Mutations in a minibinder against the bacterial toxin RelE

This site on the bacterial addiction module toxin RelE poses a problem of mixed chemistry: a binder must cover an alanine-rich helix and neighbouring hydrophobic strands while accommodating the arginines and glutamates around them. All structures and binding outcomes here were predicted computationally, not measured.

Target sequence: MTWNLAFYQTPRGERPAAAFVEQLPEPARAEVAALLAALRERGNLLRPPHSKALGDGLFELRSVKHAVRVFYMFLPGQQIVLLDGIVKKRDDIPATVLRRIRLLQSEVMAANRKGGR

Starting binder, with two helices and a tail: QSYISRAMKYVSAAMKVVSKMLKEAKKSKGDKKDKEEKIKELTKLLFALRYLYPILLNLGGRFSQQQ

Predicted structure:
């Protein structure tokens, strides 16, 4: 059974995760495409090293070879929302990046409470 | 849309088939030049399919407050 995978679109019409994936160099983009297809098939069954829980319902999709991280979250009804992505240069995610992603997550949570999707 | 979701299913299946064909081509015996040409063609096809998949995903669905 496949999951409903969607890119978050901000109220201003921006799609941060989609834009990030589109701008990746071709080898990295191809690997991320395969990982997105796997995420759509497996959902919450996707395991390390391809997926890591970051706490508070936030997850990262991982390209170890290209150091790419795509952040996502789950919603009821087998829905996955892709929030944003980065190329990781260090062992940790910069605080400014994490803060931005948590704001996107809160926007999705707020929209979901209003019965939107 | 349902057409986009169907297209994504077909592209995902094609990615799996081409990936398997590529593995088999790398193990094959025979003329080295023919083998290298087949690997090159299958690699190009796999990259094209993987290029298309995120495009389809972006067309097929988004989560916004206006839904």
């Amino acid at each position: 059974m496949t999951w409903n995978l969607a890119f978050y679109q901000t109220p201003r019409g921006e799609r941060p995760a989609a834009a990030f994936v589109e701008q990746l160099p071709e080898p990295a983009r191809a690997e991320v495409a395969a990982l997105l297809a796997a995420l759509r098939e497996r959902g919450n069954l996707l395991r390390p090293p391809h997926s890591k829980a970051l706490g508070d319902g936030l997850f990262e999709l991982r390209s170890v070879k290209h150091a790419v991280r795509v952040f996502y979250m789950f919603l009821p009804g087998q829905q996955i929302v892709l929030l944003d992505g980065i190329v990781k240069k260090r062992d940790d995610i910069p605080a400014t990046v994490l803060r931005r992603i948590r704001l996107l997550q809160s926007e999705v949570m707020a929209a979901n409470r209003k019965g939107g999707r | 849309q349902s057409y986009i979701s169907r297209a994504m299913k077909y592209v995902s299946a094609a990615m799996k088939v081409v990936s398997k064909m590529l593995k088999e081509a790398k193990k094959s015996k025979g003329d080295k030049k023919d083998k290298e040409e087949k690997i090159k063609e299958l690699t190009k096809l796999l990259f094209a399919l993987r290029y298309l998949y995120p495009i389809l995903l972006n067309l097929g669905g988004r989560f916004s407050q206006q839904q």

Each design was compared with its parent, the best design so far, and mutations were carried forward only where stated. Mutated positions always belong to the binder.

The first design changed I to Y at position 55, where isoleucine grazed target R29. Computed binding went down, and no reliable pose emerged. The ring may have been too bulky.

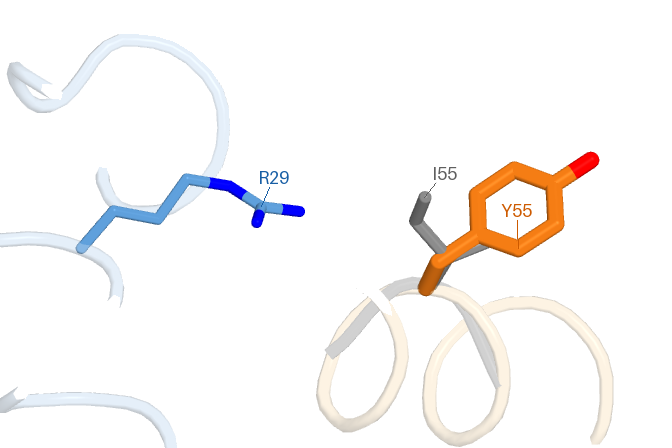
I to Y at position 55 near target R29, with the old side chain gray, the new orange and the target blue. Dashes in these pictures mark polar contacts in a single prediction; the text counts only contacts that most of the models share.

The second design combined Y to R at position 51, Y to W at 53, R to K at 62 and F to D at 63. The tyrosines had contacted target R29, L36 and A37, R62 had hydrogen-bonded to target Q9, and F63 had lain along the target's strands. The predicted effect was strongly negative. Without a dependable pose, no single cause was evident.

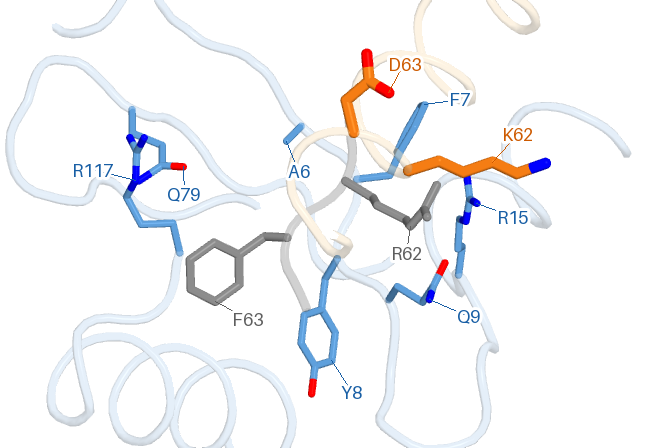
F to D at position 63 and R to K at 62, near target F7, Q9 and R15.

Next came K to N at position 9, which lacked a steady partner, and Q to V at 65, which touched target P11 and A111. The pair was predicted to strengthen binding greatly and was carried forward. N9 hydrogen-bonded to target R40, while V65 rested against target Y8, E107 and A111. Either the polar bond or the nonpolar packing could have been responsible.

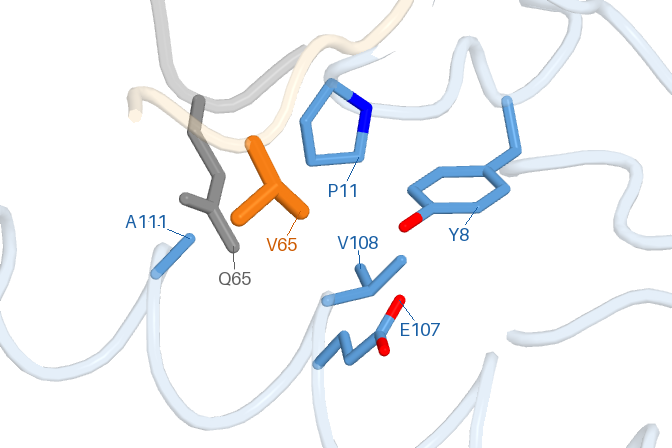
Q to V at position 65, with target Y8, E107 and A111.

The fourth design changed R to M at position 50, N to G at 58, R to P at 62 and Q to F at 67. R50 had covered target A30, A33 and A34, N58 and R62 had contacted target R15, and Q67 had brushed target P11. Computed binding fell sharply. The binder docked differently, with M50 against target L5 and F7 and G58 unengaged, perhaps reflecting lost polar anchoring.

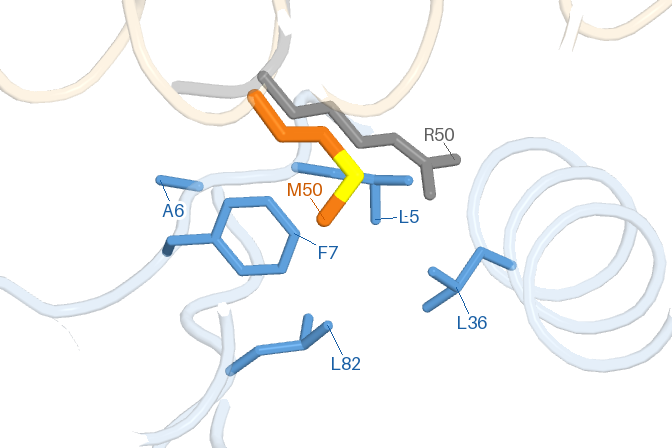
R to M at position 50, with target L5, F7, L36 and L82.

N to E at position 58 replaced an amide that touched target F7 and hydrogen-bonded to target R15. The mutation was predicted to be tolerated, without gain. E58 formed a salt bridge with that arginine, possibly offset by repulsion from target E22.

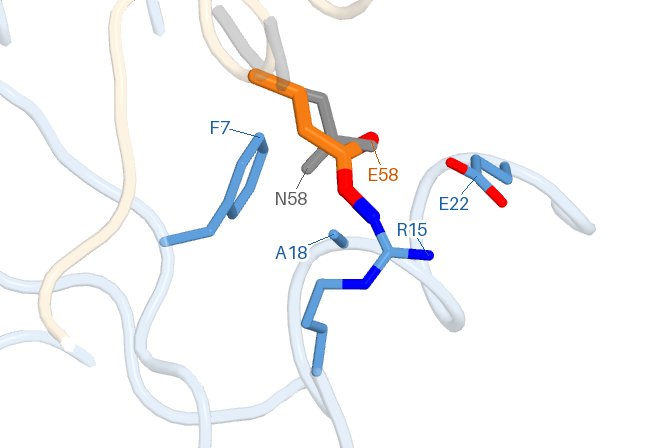
N to E at position 58, with target F7, R15 and E22.

M to L at position 15 and Y to W at 53 altered residues lying against target A34 and against target L36 and A37, respectively. Together they were predicted to be highly damaging. No trustworthy pose was available to explain why.

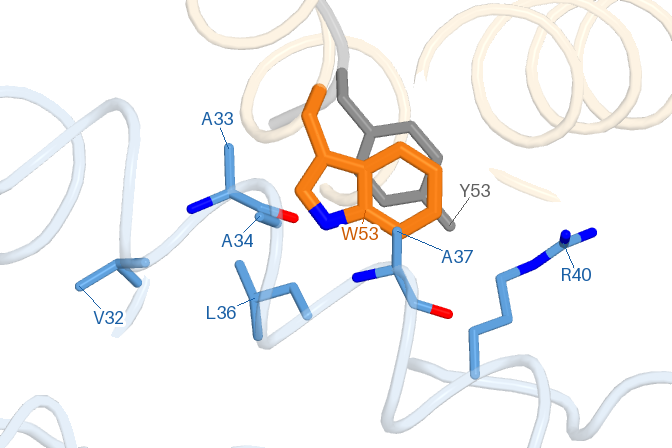
Y to W at position 53, near target L36 and A37.

The seventh design changed E to A at position 24, P to L at 54, R to A at 62 and F to E at 63. E24 had no steady partner, P54 touched target V21 and A33, R62 touched target Q9 and R15, and F63 made backbone hydrogen bonds with target F7 and Q9. Computed binding went up, and this became the parent. L54 added target R29 to its contacts, whereas A62 only skimmed target R15, and A24 and E63 were unengaged. Removing a helical proline or relieving repulsion between arginines may have outweighed the lost tail contacts.

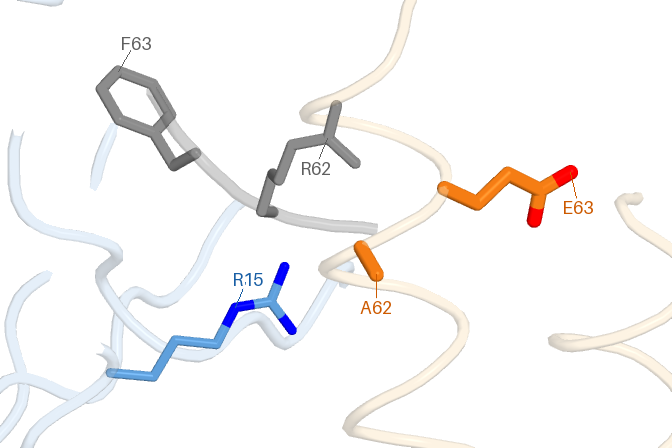
F to E at position 63 and R to A at 62, with target R15.

A to M at position 62 lengthened a residue at the fringe of target R15. The predicted effect was neutral. Methionine made equally little contact, apparently adding nothing.

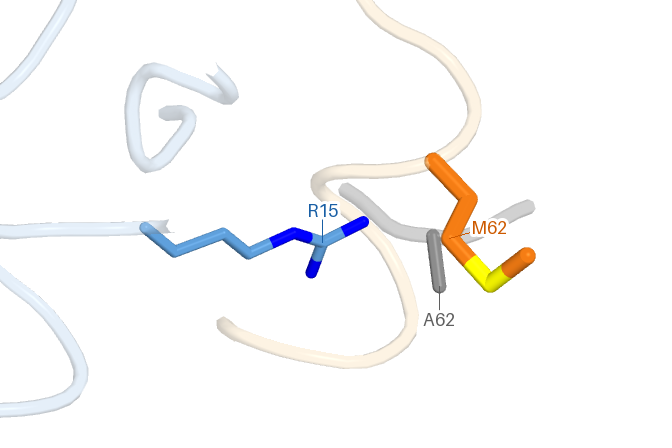
A to M at position 62, with target R15.

The ninth design combined S to F at position 12, F to Q at 47, R to W at 50 and A to E at 62. S12 and A62 had marginal contacts, F47 covered target E26, P27 and A30, and R50 covered the target's alanines. The set was predicted to destabilize the complex severely. F12 took over those alanines, W50 reached target V21, and the shifted binder lost polar bonds to target R40 and E41. The new rings may have displaced it.

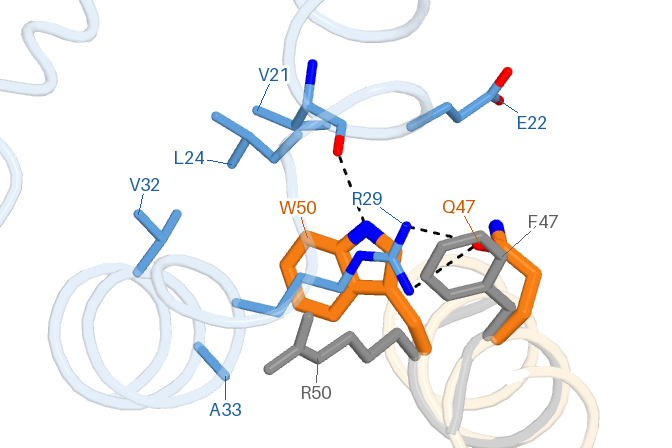
R to W at position 50 and F to Q at 47, with target V21, R29 and A33.

Y to W at position 53, where tyrosine touched target A37, was then tested alone. Computed binding was essentially unchanged. Tryptophan also reached target L36 and R40, with no evident benefit.

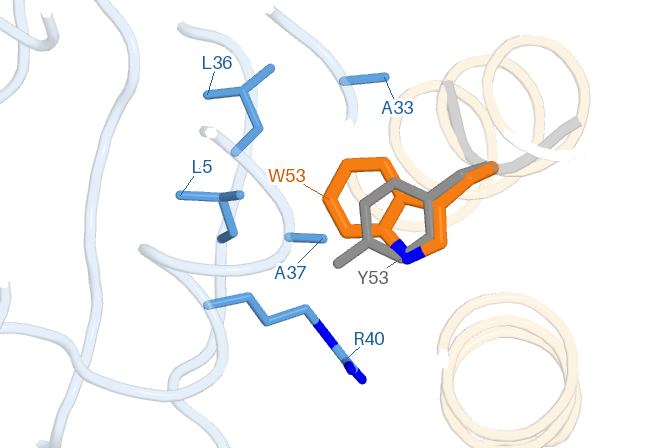
Y to W at position 53, with target L36, A37 and R40.

F to L at position 47 and R to Q at 50 shortened residues covering the target helix from E26 to A34. This was predicted to weaken binding. L47 lost target P27 and A30, and Q50 lost target A34, so thinner packing may have contributed.

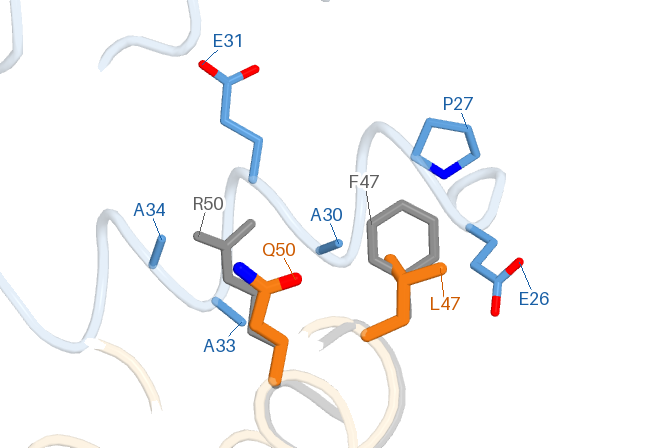
R to Q at position 50 and F to L at 47, with target E26, A30 and A33.

The twelfth design changed S to R at position 5, R to I at 50, L to V at 54 and N to E at 58. S5 and N58 had hydrogen-bonded to target R40 and R15, respectively, while R50 and L54 shared target A33. Computed binding dropped steeply, leaving no credible pose. Charge repulsion at position 5 or beta-branched residues in the helix were possible causes.

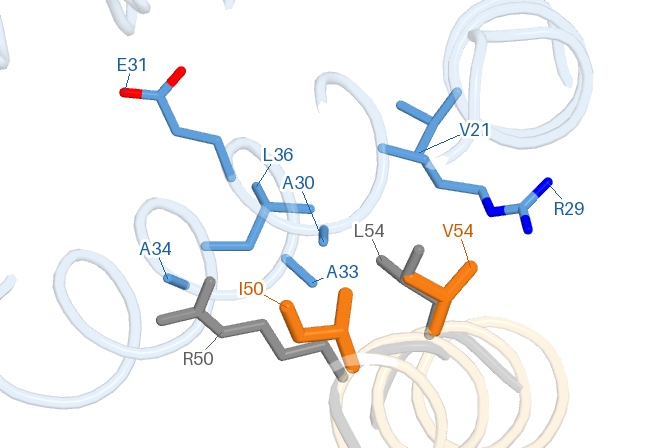
L to V at position 54 and R to I at 50, near target V21, A30 and A33.

R to G at position 50 removed the side chain lying across target A30, A33 and A34. It was predicted to be advantageous and was carried forward. G50 scarcely reached the target, but binder M15 gained target A33 and A34, and binder Y53 regained target L36. Although glycine usually destabilizes helices, here it probably allowed a closer fit against the flat alanine patch.

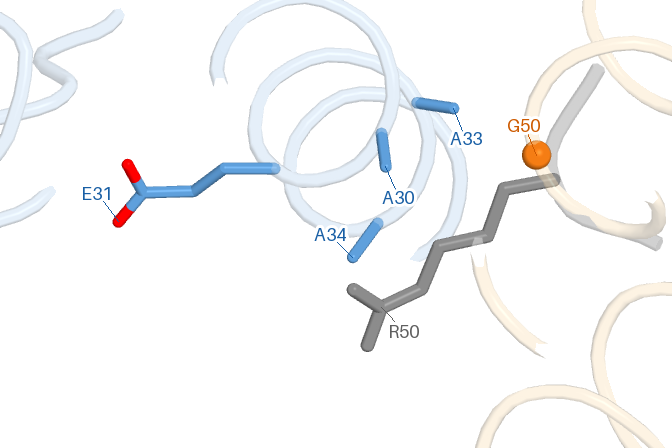
R to G at position 50, with target A30, A33 and A34.

The fourteenth design combined N to R at position 9, M to Y at 15, F to L at 47 and E to I at 63. The first three had contacted the target helix between E26 and R40, while E63 was free. The predicted effect was strongly negative. I63 paired with the target strand at F7 and Q9, and Y15 reached target A30, but R9 lost the hydrogen bond to target R40 and L47 kept only target E26. Tail contacts apparently could not offset the disturbed helical interface.

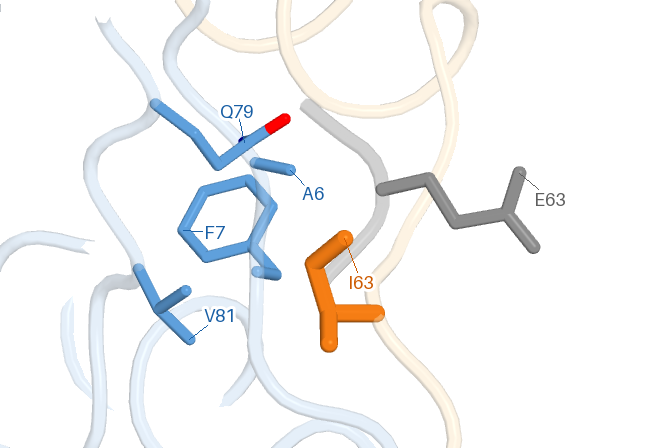
E to I at position 63, with target A6, F7, Q79 and V81.

Y to W at position 53 was revisited in this parent, where tyrosine touched target L36 and A37. It was predicted to be tolerated, with no advantage. The indole added target R40, suggesting room for either ring.

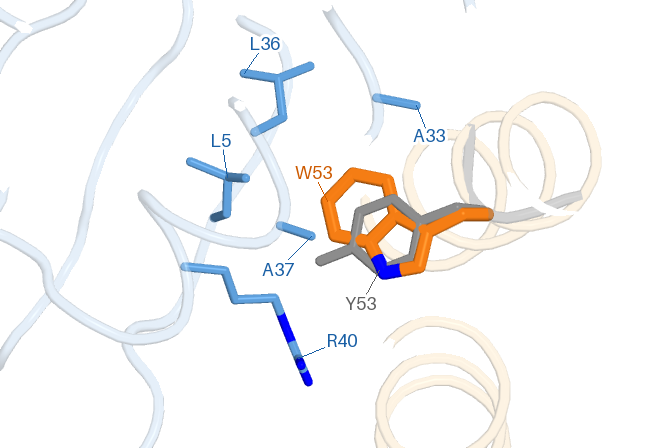
Y to W at position 53, beside target L36, A37 and R40.

V to I at position 17, outside the interface, accompanied F to N at 47, which covered target E26, P27 and A30. Computed binding held steady. N47 retained only target E26, suggesting that the ring's contacts were dispensable here and that their loss alone did not explain earlier declines.

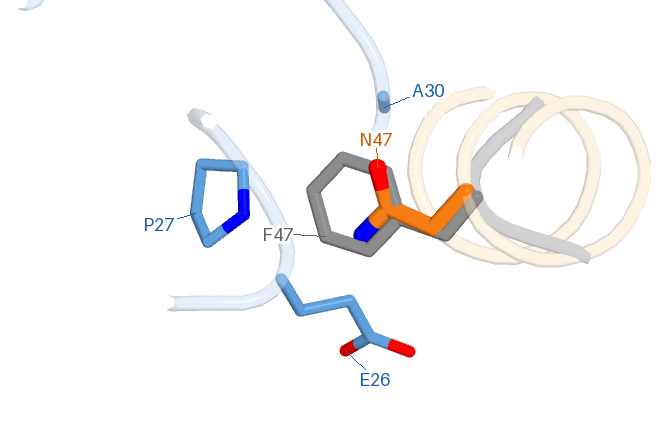
F to N at position 47, with target E26, P27 and A30.

Another design changed K to R at position 16, salt-bridged to target E41, and G to L at 50, just within reach of target A33. It was predicted to weaken binding greatly. The salt bridge survived, but L50 occupied the alanine patch and binder M15 lost its hold there, making bulk at position 50 the likelier cause.

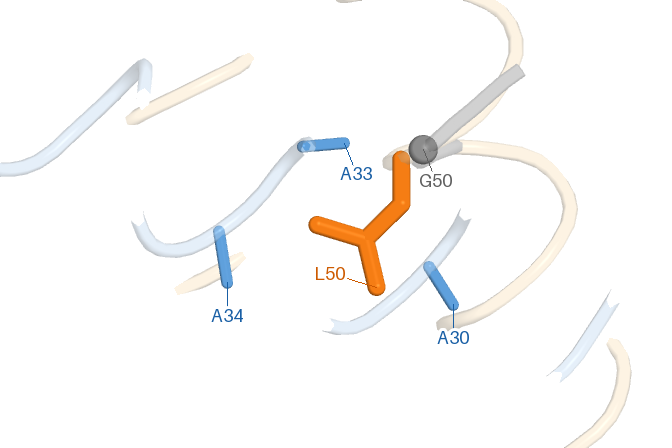
G to L at position 50, with target A30, A33 and A34.

N to E at position 9, hydrogen-bonded to target R40, was paired with G to R at 50, beside target A33. Computed binding went down. E9 formed no salt bridge with target R40, and binder M15 lost the alanines to R50. Both mutations may have contributed.

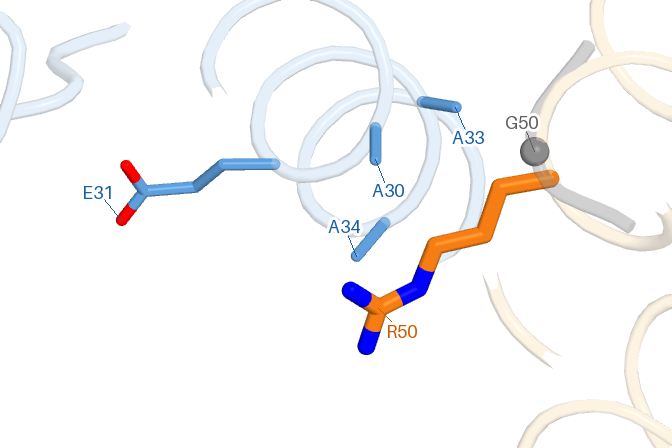
G to R at position 50, with target A30, A33 and A34.

The best design was the thirteenth, predicted to bind far better than the start. It carried N9, A24, G50, L54, A62, E63 and V65.

Final sequence: QSYISRAMNYVSAAMKVVSKMLKAAKKSKGDKKDKEEKIKELTKLLFALGYLYLILLNLGGAESVQQ

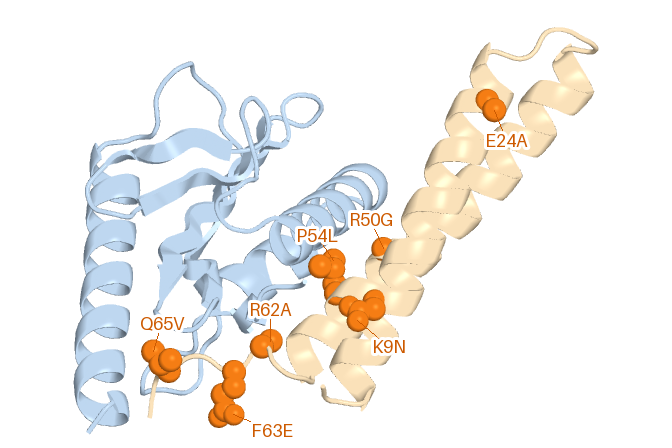
The final complex, with the target pale blue, the binder pale orange and mutated side chains as orange spheres.

The predictions favored a close nonpolar fit bordered by polar anchors. Binder M15, Y51, Y53, L54 and L57 covered the target's helices and its strand residues L5 and F7, with either Y or W suiting position 53 and glycine preferred at 50. Small neutral polar residues at 5 and 9 engaged target R40, a cation at 16 paired with target E41, and N or E at 58 held target R15, though several of these positions were never varied alone. Extensive tail contacts appeared unnecessary. The predictions argued against bulk at position 50 and, more tentatively, against replacing binder M15, placing tyrosine at 55 or introducing charged residues at 5 and 9.